# Designing an antibody Fv against a Paracoccaceae surface antigen domain-containing protein

Target sequence: MFKKLFVTALIIVSVSACNLKTYTRDEAPQLFAALDSQPNGYRGEIGNDALFEIIGTKASKTLLCRSVRIATHDSSSSRQYCKIKGGEWK

Starting heavy and light chains, each numbered sequentially: VH: EVQLQESGPGLAKPSQTLSLTCSVTGSSVTSDHWNWIRKFPGNKLEYMGYIEPYGLVAYNPSLKSQISITRDTSKNHYYLQLNSVTTEDTATYYCARQIMSTTPYDVWGTGTTVTVSS VL: DIVLTQSPASLPVSLGQRATISCRASKSVSSRGKTYLHWYQQKPGQPPKPLIYLVSKLASGVPARFSGSGSGTDFTLNIHPVEEEDAATYYCQHISGLRRTFGGGTKLEIK

This is the structural model for those sequences.
Amino acid sequence: MFKKLFVTALIIVSVSACNLKTYTRDEAPQLFAALDSQPNGYRGEIGNDALFEIIGTKASKTLLCRSVRIATHDSSSSRQYCKIKGGEWK
Amino acid sequence: EVQLQESGPGLAKPSQTLSLTCSVTGSSVTSDHWNWIRKFPGNKLEYMGYIEPYGLVAYNPSLKSQISITRDTSKNHYYLQLNSVTTEDTATYYCARQIMSTTPYDVWGTGTTVTVSS
Amino acid sequence: DIVLTQSPASLPVSLGQRATISCRASKSVSSRGKTYLHWYQQKPGQPPKPLIYLVSKLASGVPARFSGSGSGTDFTLNIHPVEEEDAATYYCQHISGLRRTFGGGTKLEIK
Repeated sequence: MFKKLFVTALIIVSVSACNLKTYTRDEAPQLFAALDSQPNGYRGEIGNDALFEIIGTKASKTLLCRSVRIATHDSSSSRQYCKIKGGEWK
Repeated sequence: EVQLQESGPGLAKPSQTLSLTCSVTGSSVTSDHWNWIRKFPGNKLEYMGYIEPYGLVAYNPSLKSQISITRDTSKNHYYLQLNSVTTEDTATYYCARQIMSTTPYDVWGTGTTVTVSS
Repeated sequence: DIVLTQSPASLPVSLGQRATISCRASKSVSSRGKTYLHWYQQKPGQPPKPLIYLVSKLASGVPARFSGSGSGTDFTLNIHPVEEEDAATYYCQHISGLRRTFGGGTKLEIK
């Protein structure tokens, strides 16, 4: 029953408290270096805390956007980072 | 009931690539954190790496240049490759499950012993 | 990496006595207000199995004669009273983000 309670508690916490972590370049230099230069499918680590994969790229006349899957110890989610030409990833 | 079973060659020669398979029943390789752990002669345990539900992998930094963990979701298997083995890679290799990456290893295979010798 | 040093390496103990196993970490083992320090029991011919998780919580099916305690860098597994089936090797483990290591193990032997 501890397994069931443990799993149940994690699921409840994950559903009710889950927000996407938004990283800055200072927090995740490895991620942002990869967004600048690496292809879709590139995998890496953010510090000692999370895993990432670049999963998609979409460009328009004004924006370049890259989608990233990020897995932490208690969640896995997707986040999109976009920039204008010459701008910063946001 | 979740069950894990390792399979591998039993014997390998130095410089070869070691390839092991973990067969998973009772759960999907896409639902939990699927680990490789080995036990050396002297009874020391070493975490090697895991594959998480979306297919991302984490590796022990000491093995990063040699190790690859992959999965086949249609067979419900996950795999270990260890390149350029030496006699120091002689160990019993276990696959093991974590529900989350911070929980205990609650399900283990029976282990497969690999001896690396010339 | 955080090194876990277990002592003693071998622990002979008489039935009914208390066994105390130490796990000392080279750095503090806390992450986001939680201490991911787990203990495993491995009997000959079997894989390890969970014994204690989060320092002090008993894993499923583990009898109350097992207990865990500690904080920071110093952690302890206690078995009281020791029974015949407790002859095994015991391992501590930490998890700190993507990093995790095991202690070197303590072999409990019944005198």

All structures and binding outcomes here are computed rather than measured.

## Trial 1: heavy L56Q + heavy S101R

Heavy L56, in CDR-H2, rests against target L51, F52, E53 and A71, while heavy S101, in CDR-H3, grazes target H73. The variant is predicted to associate less readily than the starting design, which remains the baseline. Its placement is uncertain. Polar glutamine may suit the partly hydrophobic patch poorly, but either edit could be responsible.

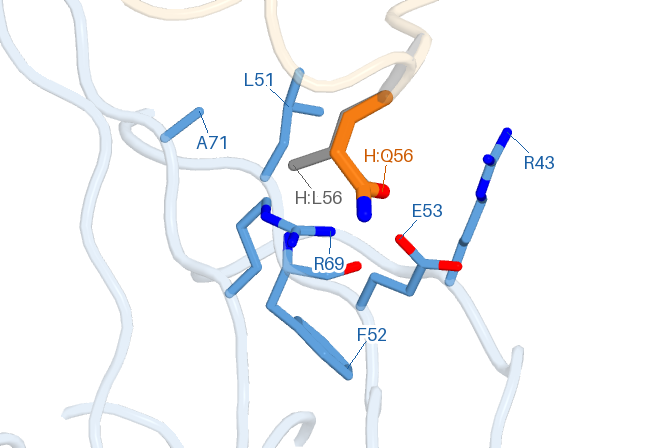
Heavy L56Q overlaid on the earlier pose, with the old side chain gray, the new one orange, and target residues including L51, F52 and E53 blue. In every panel, a dashed line is a polar contact in that particular model; a bond that most other predictions lack is treated as absent in the text.

## Trial 2: heavy M100R

Heavy M100, in CDR-H3, lies against target D74. The variant is a better predicted binder and becomes the baseline. The arginine only brushes target H73, and heavy E52 loses its packing against target A71. These contacts do not explain the gain, although a positive charge near acidic target D74 may help.

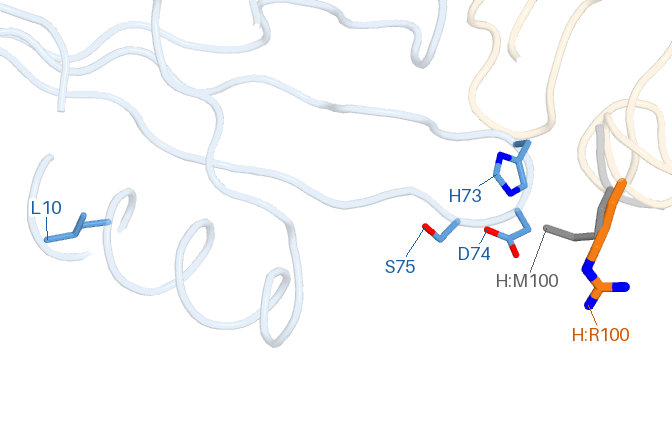
Heavy M100R with target H73, D74 and S75.

## Trial 3: heavy G55N + heavy R100T

Heavy G55, in CDR-H2, hydrogen-bonds through its backbone to target R43, and heavy R100 brushes target H73. Together, the edits are a predicted setback for binding and are dropped. Both contacts survive, and heavy V57 and light L98 gain contacts with target R43 and N48, respectively. However, packing against target H73 and A50 is lost elsewhere, as is the hydrogen bond from light R99 to target N48. Losing either glycine's flexibility or arginine's charge could be the cause.

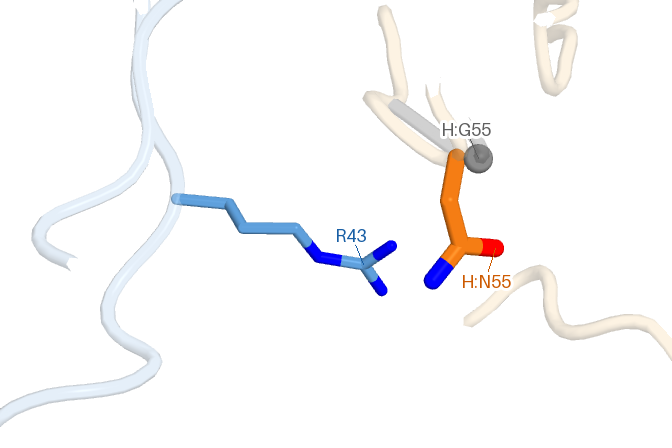
Heavy G55N with target R43.

## Trial 4: heavy E52T + light L98Y

Heavy E52, in CDR-H2, skims target L51 and A71. Light L98, in CDR-L3, nestles against target E45 and N48 through L51, with a backbone-to-backbone hydrogen bond to target N48. The pair is predicted to be highly detrimental to binding and is discarded. No reliable complex emerges. Tyrosine may be too bulky for the leucine's site, though its effect is not isolated.

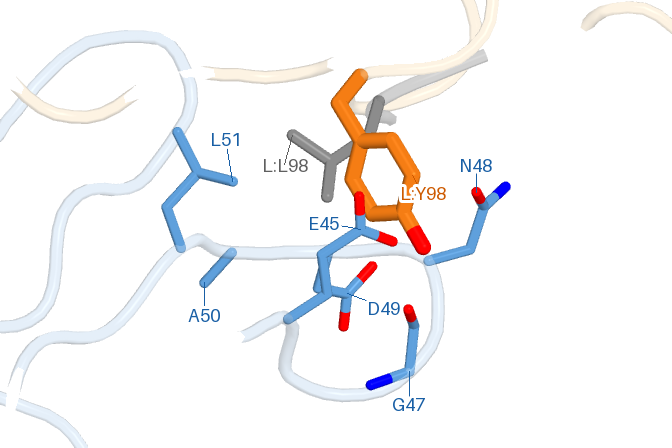
Light L98Y overlaid on the earlier pose, with target E45 and G47 through L51.

## Trial 5: heavy H33N

Heavy H33, in CDR-H1, has no consistent contact with the target. The variant is expected to associate about as readily as the baseline, which stays. Asparagine also finds no lasting partner, which probably explains the tolerance.

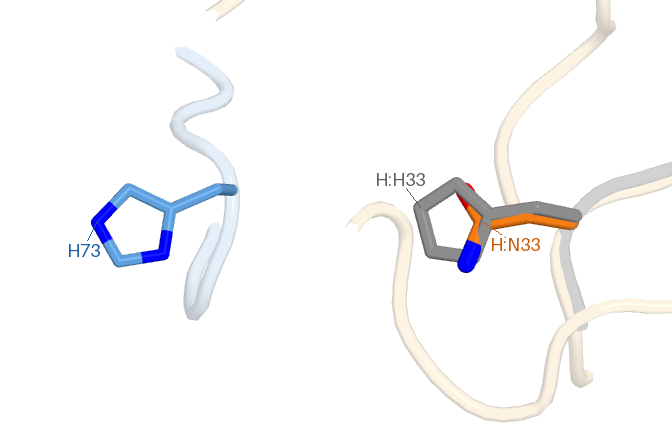
Heavy H33N with target H73.

## Trial 6: heavy V57I + light L98V

Heavy V57, in CDR-H2, grazes target R43 and L51, while light L98 covers target E45 and N48 through L51. The variant is a worse predicted binder than the baseline and is set aside. Isoleucine makes the same faint contacts. Light V98 keeps the backbone hydrogen bond but no longer packs against target E45 or D49, suggesting that valine is too short, although the heavy edit may contribute.

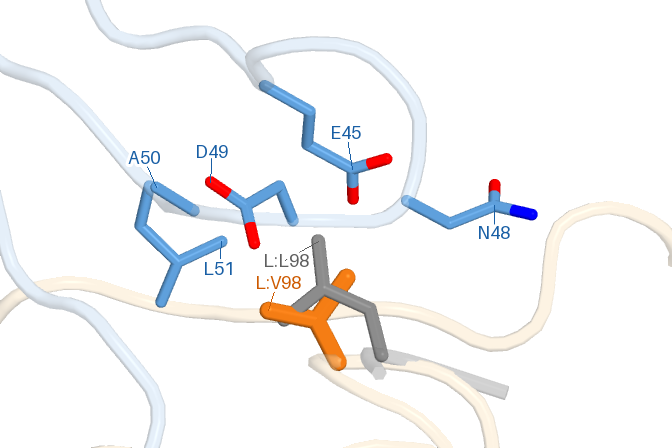
Light L98V with target E45 and N48 through L51.

## Trial 7: heavy V29I

Heavy V29, in CDR-H1, lies away from the target. Introduced into this binder, the edit is a roughly neutral change for predicted binding and is not kept. Isoleucine is also out of reach, so its extra carbon probably adds nothing to the interface.

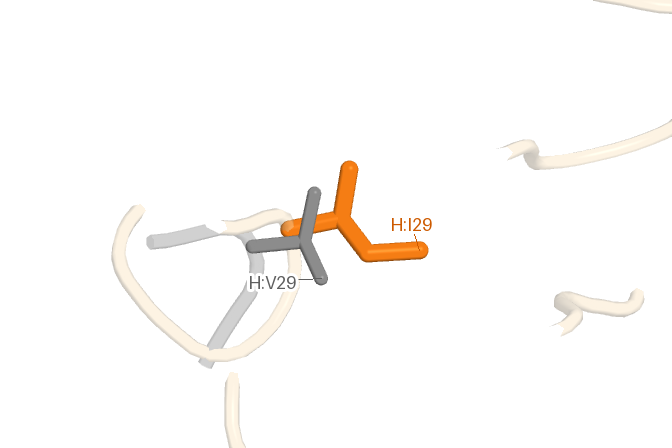
Heavy V29I, with no target residue close enough to draw.

## Trial 8: heavy E52Y + light R99N

Heavy E52 lightly touches target L51 and A71. Light R99, in CDR-L3, forms a salt bridge with target E45, and both leans on and hydrogen-bonds to target N48. These edits are predicted to harm binding severely, so the baseline stands. The new contacts cannot be assigned reliably. Short, neutral asparagine cannot supply a salt bridge, and tyrosine may crowd the interface; either could account for the loss.

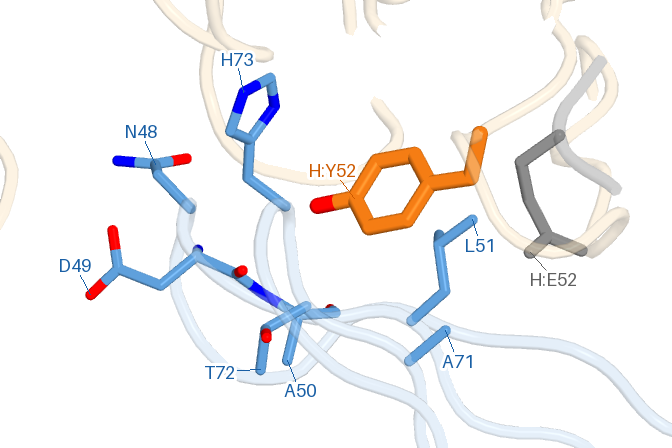
Heavy E52Y with target residues including L51, A71 and H73.

## Trial 9: heavy H33L + heavy L56S

Heavy H33 lacks a stable target partner, whereas heavy L56 sits against target R43, L51 and E53. The variant is predicted to associate far less readily than the baseline and is dropped. Its binding geometry is unresolved. As in trial 1, a polar residue replaces heavy L56, which suggests a need for hydrophobic bulk there, though both trials include another edit.

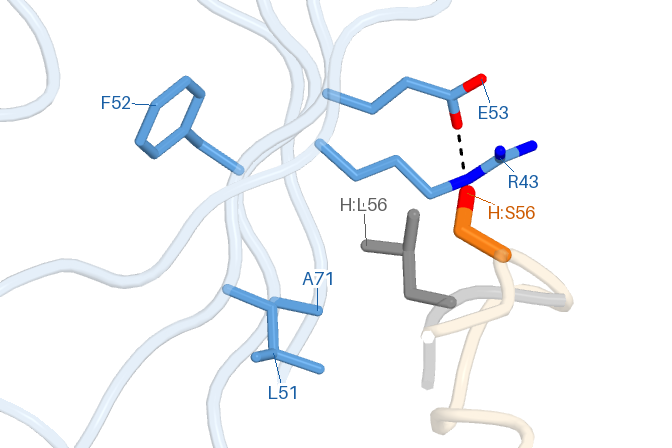
Heavy L56S with target R43, L51, F52, E53 and A71.

## Trial 10: light S96Q + light G97L

Both original residues, in CDR-L3, just reach target N48. The variant is a far worse predicted binder, and the baseline is unchanged. Light Q96 still grazes target N48. Light L97 now presses against target D49, A50, T72 and H73, while light L98 loses its packing against target D49 and A50. The added leucine may displace its neighbor, or the loop may need glycine's flexibility. New contacts can come at the expense of existing ones.

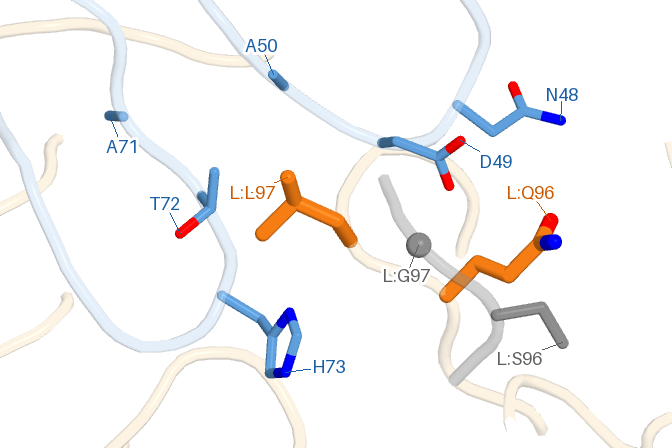
Light S96Q + light G97L with target N48, D49, A50, A71, T72 and H73.

## Trial 11: light Y36W

Light Y36, in CDR-L1, makes glancing contact with target H73. The edit is an essentially neutral change for modelled binding and is not adopted. Tryptophan holds no lasting contact, so the tyrosine's faint touch apparently contributes little in this baseline.

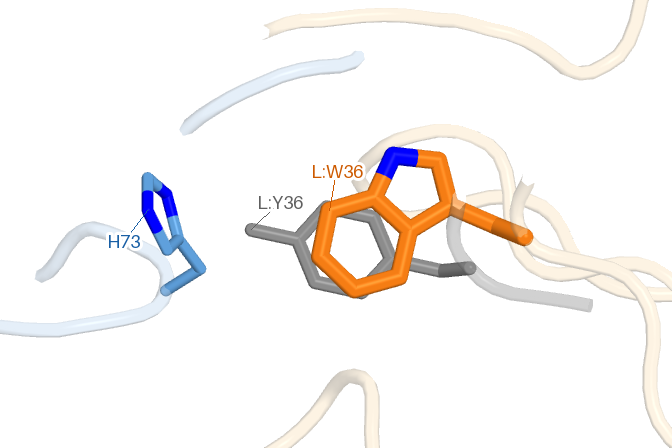
Light Y36W with target H73.

## Trial 12: light S96A

Light S96 skims target N48. Applied to this binder, the edit is predicted to be about neutral for binding, and serine stays. Alanine makes the same marginal contact, suggesting that the hydroxyl is dispensable.

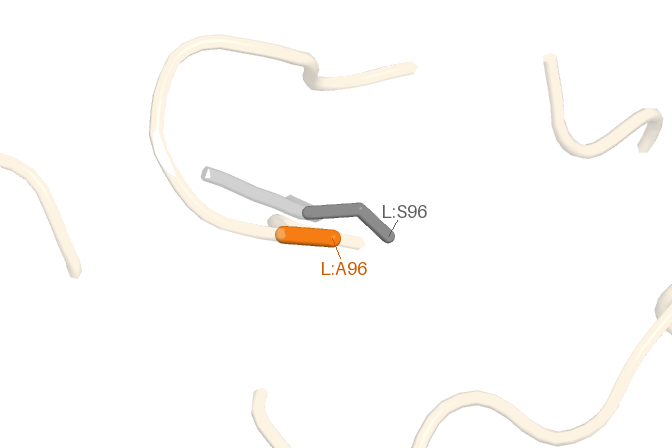
Light S96A, with no target residue close enough to draw.

## Trial 13: heavy H33N + heavy T102S

Heavy H33 has no persistent target contact, and heavy T102, in CDR-H3, rests on target H73. The variant is predicted to associate more readily than the baseline and replaces it.

Heavy S102 lets go of target H73, and heavy N33 hydrogen-bonds to that residue's backbone. Heavy E52 gains packing against target A71 and a hydrogen bond to target S76. Heavy R100 now lies along target D74 and S75, hydrogen-bonding to the latter's backbone and to target S76. Since heavy H33N alone is neutral in trial 5, the gain depends on heavy T102S, by itself or together with asparagine. The smaller serine may let the loops settle into this polar network.

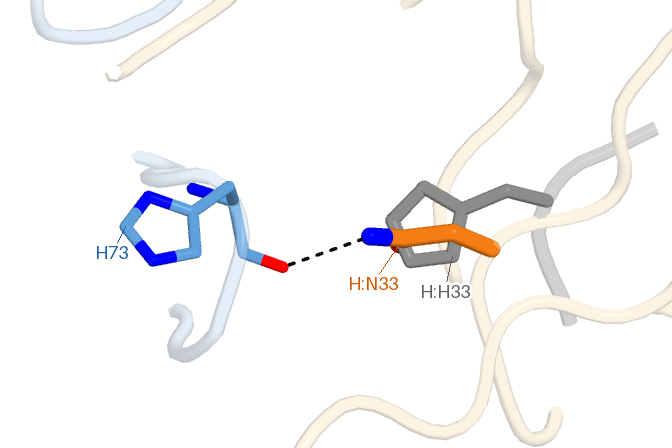
Heavy H33N with target H73.

## Trial 14: heavy V57I + heavy R100M

Heavy V57 grazes target L51, while heavy R100 engages target D74, S75 and S76. The variant is a much worse predicted binder than the baseline and is discarded. Isoleucine keeps the faint contact, but methionine only brushes target H73 and D74. Heavy N33 and heavy E52 lose their hydrogen bonds, although heavy S101 and heavy S102 form new ones to the backbone of target H73. Methionine cannot replace arginine's charge or hydrogen-bond donors, a plausible cause, though heavy V57I is not tested alone.

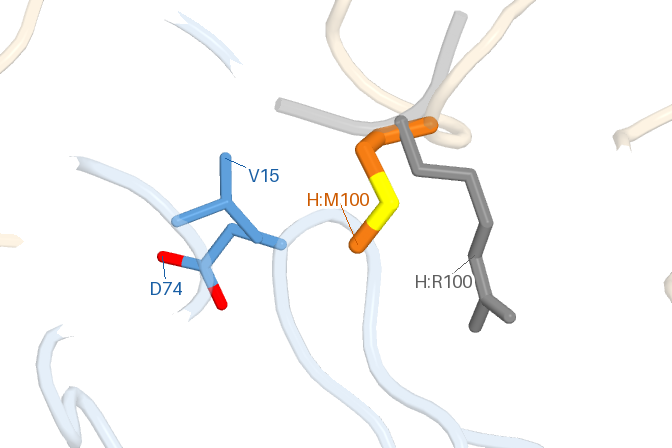
Heavy R100M with target V15 and D74, the old binder overlaid on the new pose.

## Trial 15: heavy N33L + heavy Y54L

Heavy N33 hydrogen-bonds to the backbone of target H73, and heavy Y54, in CDR-H2, lies against target R69 and S76. The pair is a large predicted setback for binding and is not kept. Heavy L54 retains the packing partners, but heavy L33 loses contact. The hydrogen bonds from heavy E52 to target S76 and from heavy R100 to target S75 also disappear. Asparagine may support the wider network, though losing the aromatic ring could matter too.

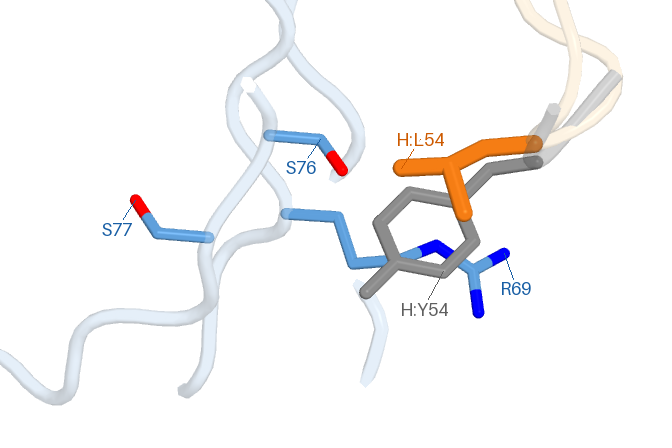
Heavy Y54L with target R69, S76 and S77.

## Trial 16: heavy L56F + heavy R100L

Heavy L56 fits against target R43, L51, F52 and E53, and heavy R100 holds target D74 through S76. These edits are predicted to be strongly detrimental to binding, so the baseline remains. The variant has no dependable placement. Phenylalanine is hydrophobic but may have an unsuitable shape, and leucine cannot reproduce arginine's polar interactions. The two effects cannot be separated.

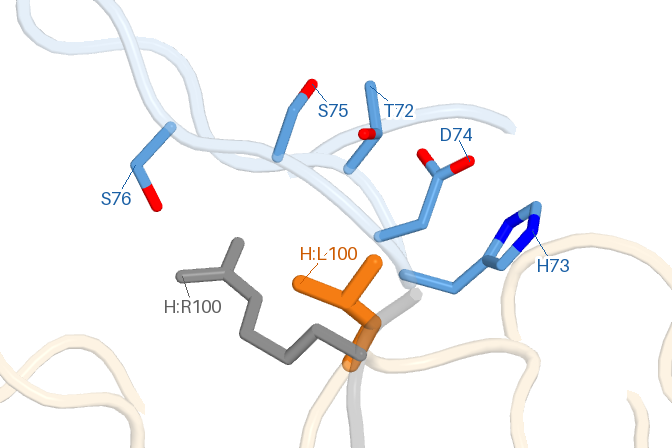
Heavy R100L overlaid on the earlier pose, with target T72 through S76.

## Trial 17: heavy V29I

Heavy V29 has no regular target contact in the current baseline. The variant is expected to associate about as readily, and valine stays. As in trial 7, isoleucine remains outside the interface, probably too distant to matter.

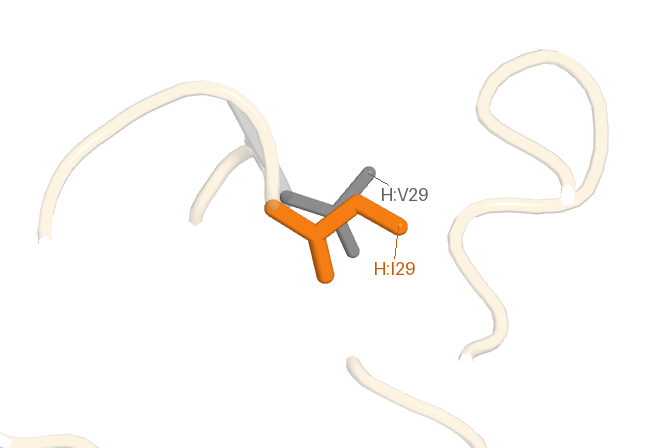
Heavy V29I, with no target residue near enough to show.

## Trial 18: heavy P104D + light R32H

Heavy P104, in CDR-H3, has no sustained target contact, and light R32, in CDR-L1, just reaches target D49. The variant is a better predicted binder and becomes the baseline. Neither new residue engages the target consistently. Elsewhere, heavy Y54 gains packing against target S77 and light Y36 hydrogen-bonds to target H73, while heavy R100 loses its bond to the backbone of target S75. The benefit appears indirect, perhaps through loop shape or charge, and cannot be assigned to either edit.

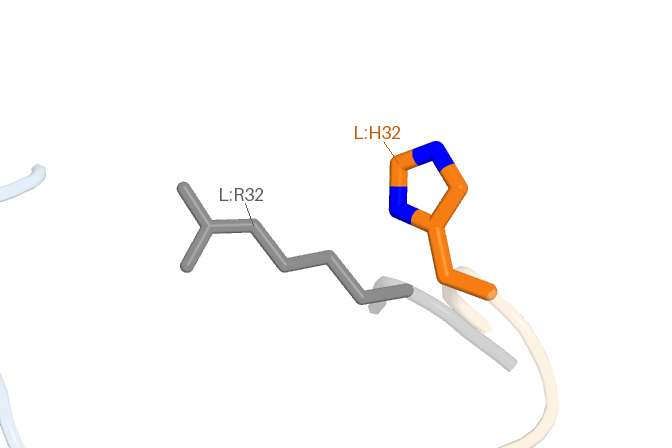
Light R32H, the old binder overlaid on the new pose, with no target residue close enough to draw.

## The best design

The design from trial 18 is the best overall, with far better predicted binding than the start and a confidently modelled interface. It carries heavy H33N + heavy M100R + heavy T102S + heavy P104D + light R32H.

Final sequences: VH: EVQLQESGPGLAKPSQTLSLTCSVTGSSVTSDNWNWIRKFPGNKLEYMGYIEPYGLVAYNPSLKSQISITRDTSKNHYYLQLNSVTTEDTATYYCARQIRSSTDYDVWGTGTTVTVSS VL: DIVLTQSPASLPVSLGQRATISCRASKSVSSHGKTYLHWYQQKPGQPPKPLIYLVSKLASGVPARFSGSGSGTDFTLNIHPVEEEDAATYYCQHISGLRRTFGGGTKLEIK

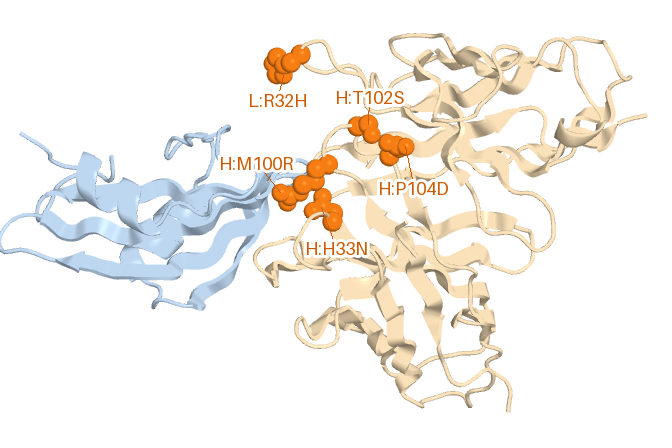
The final complex, with the target pale blue, the binder pale orange, and side chains that differ from the start as orange spheres.

## What this target wants from a binder

The predictions favor leucine-sized hydrophobic side chains around target L51. Heavy L56 covers target R43 and L51 through E53, while light L98 covers target E45 and N48 through L51. Beside them, heavy A58 meets target L51, the heavy G55 backbone bonds to target R43, and the long, polar light R99 bonds to target N48.

Along target H73 through S77, the predictions favor hydrogen-bonding side chains. Heavy N33 and light Y36 engage target H73, heavy E52 and heavy R100 bond to target S76, and aromatic heavy Y54 rests on target R69 while bonding to the backbone of target S77. Arginine at heavy 100, near target D74, is the only gain shown by a single edit. A small serine at heavy 102 is favored alongside heavy N33, as is the pairing of heavy D104 with light H32.

The predictions disfavor variants with polar or aromatic replacements for heavy L56, smaller or larger ones for light L98, bulk at light G97, or loss of heavy E52, heavy R100 or light R99. Leucine at heavy 33 also appears only in variants predicted to bind worse. These warnings all come from paired edits, so the blame at any one position remains an inference.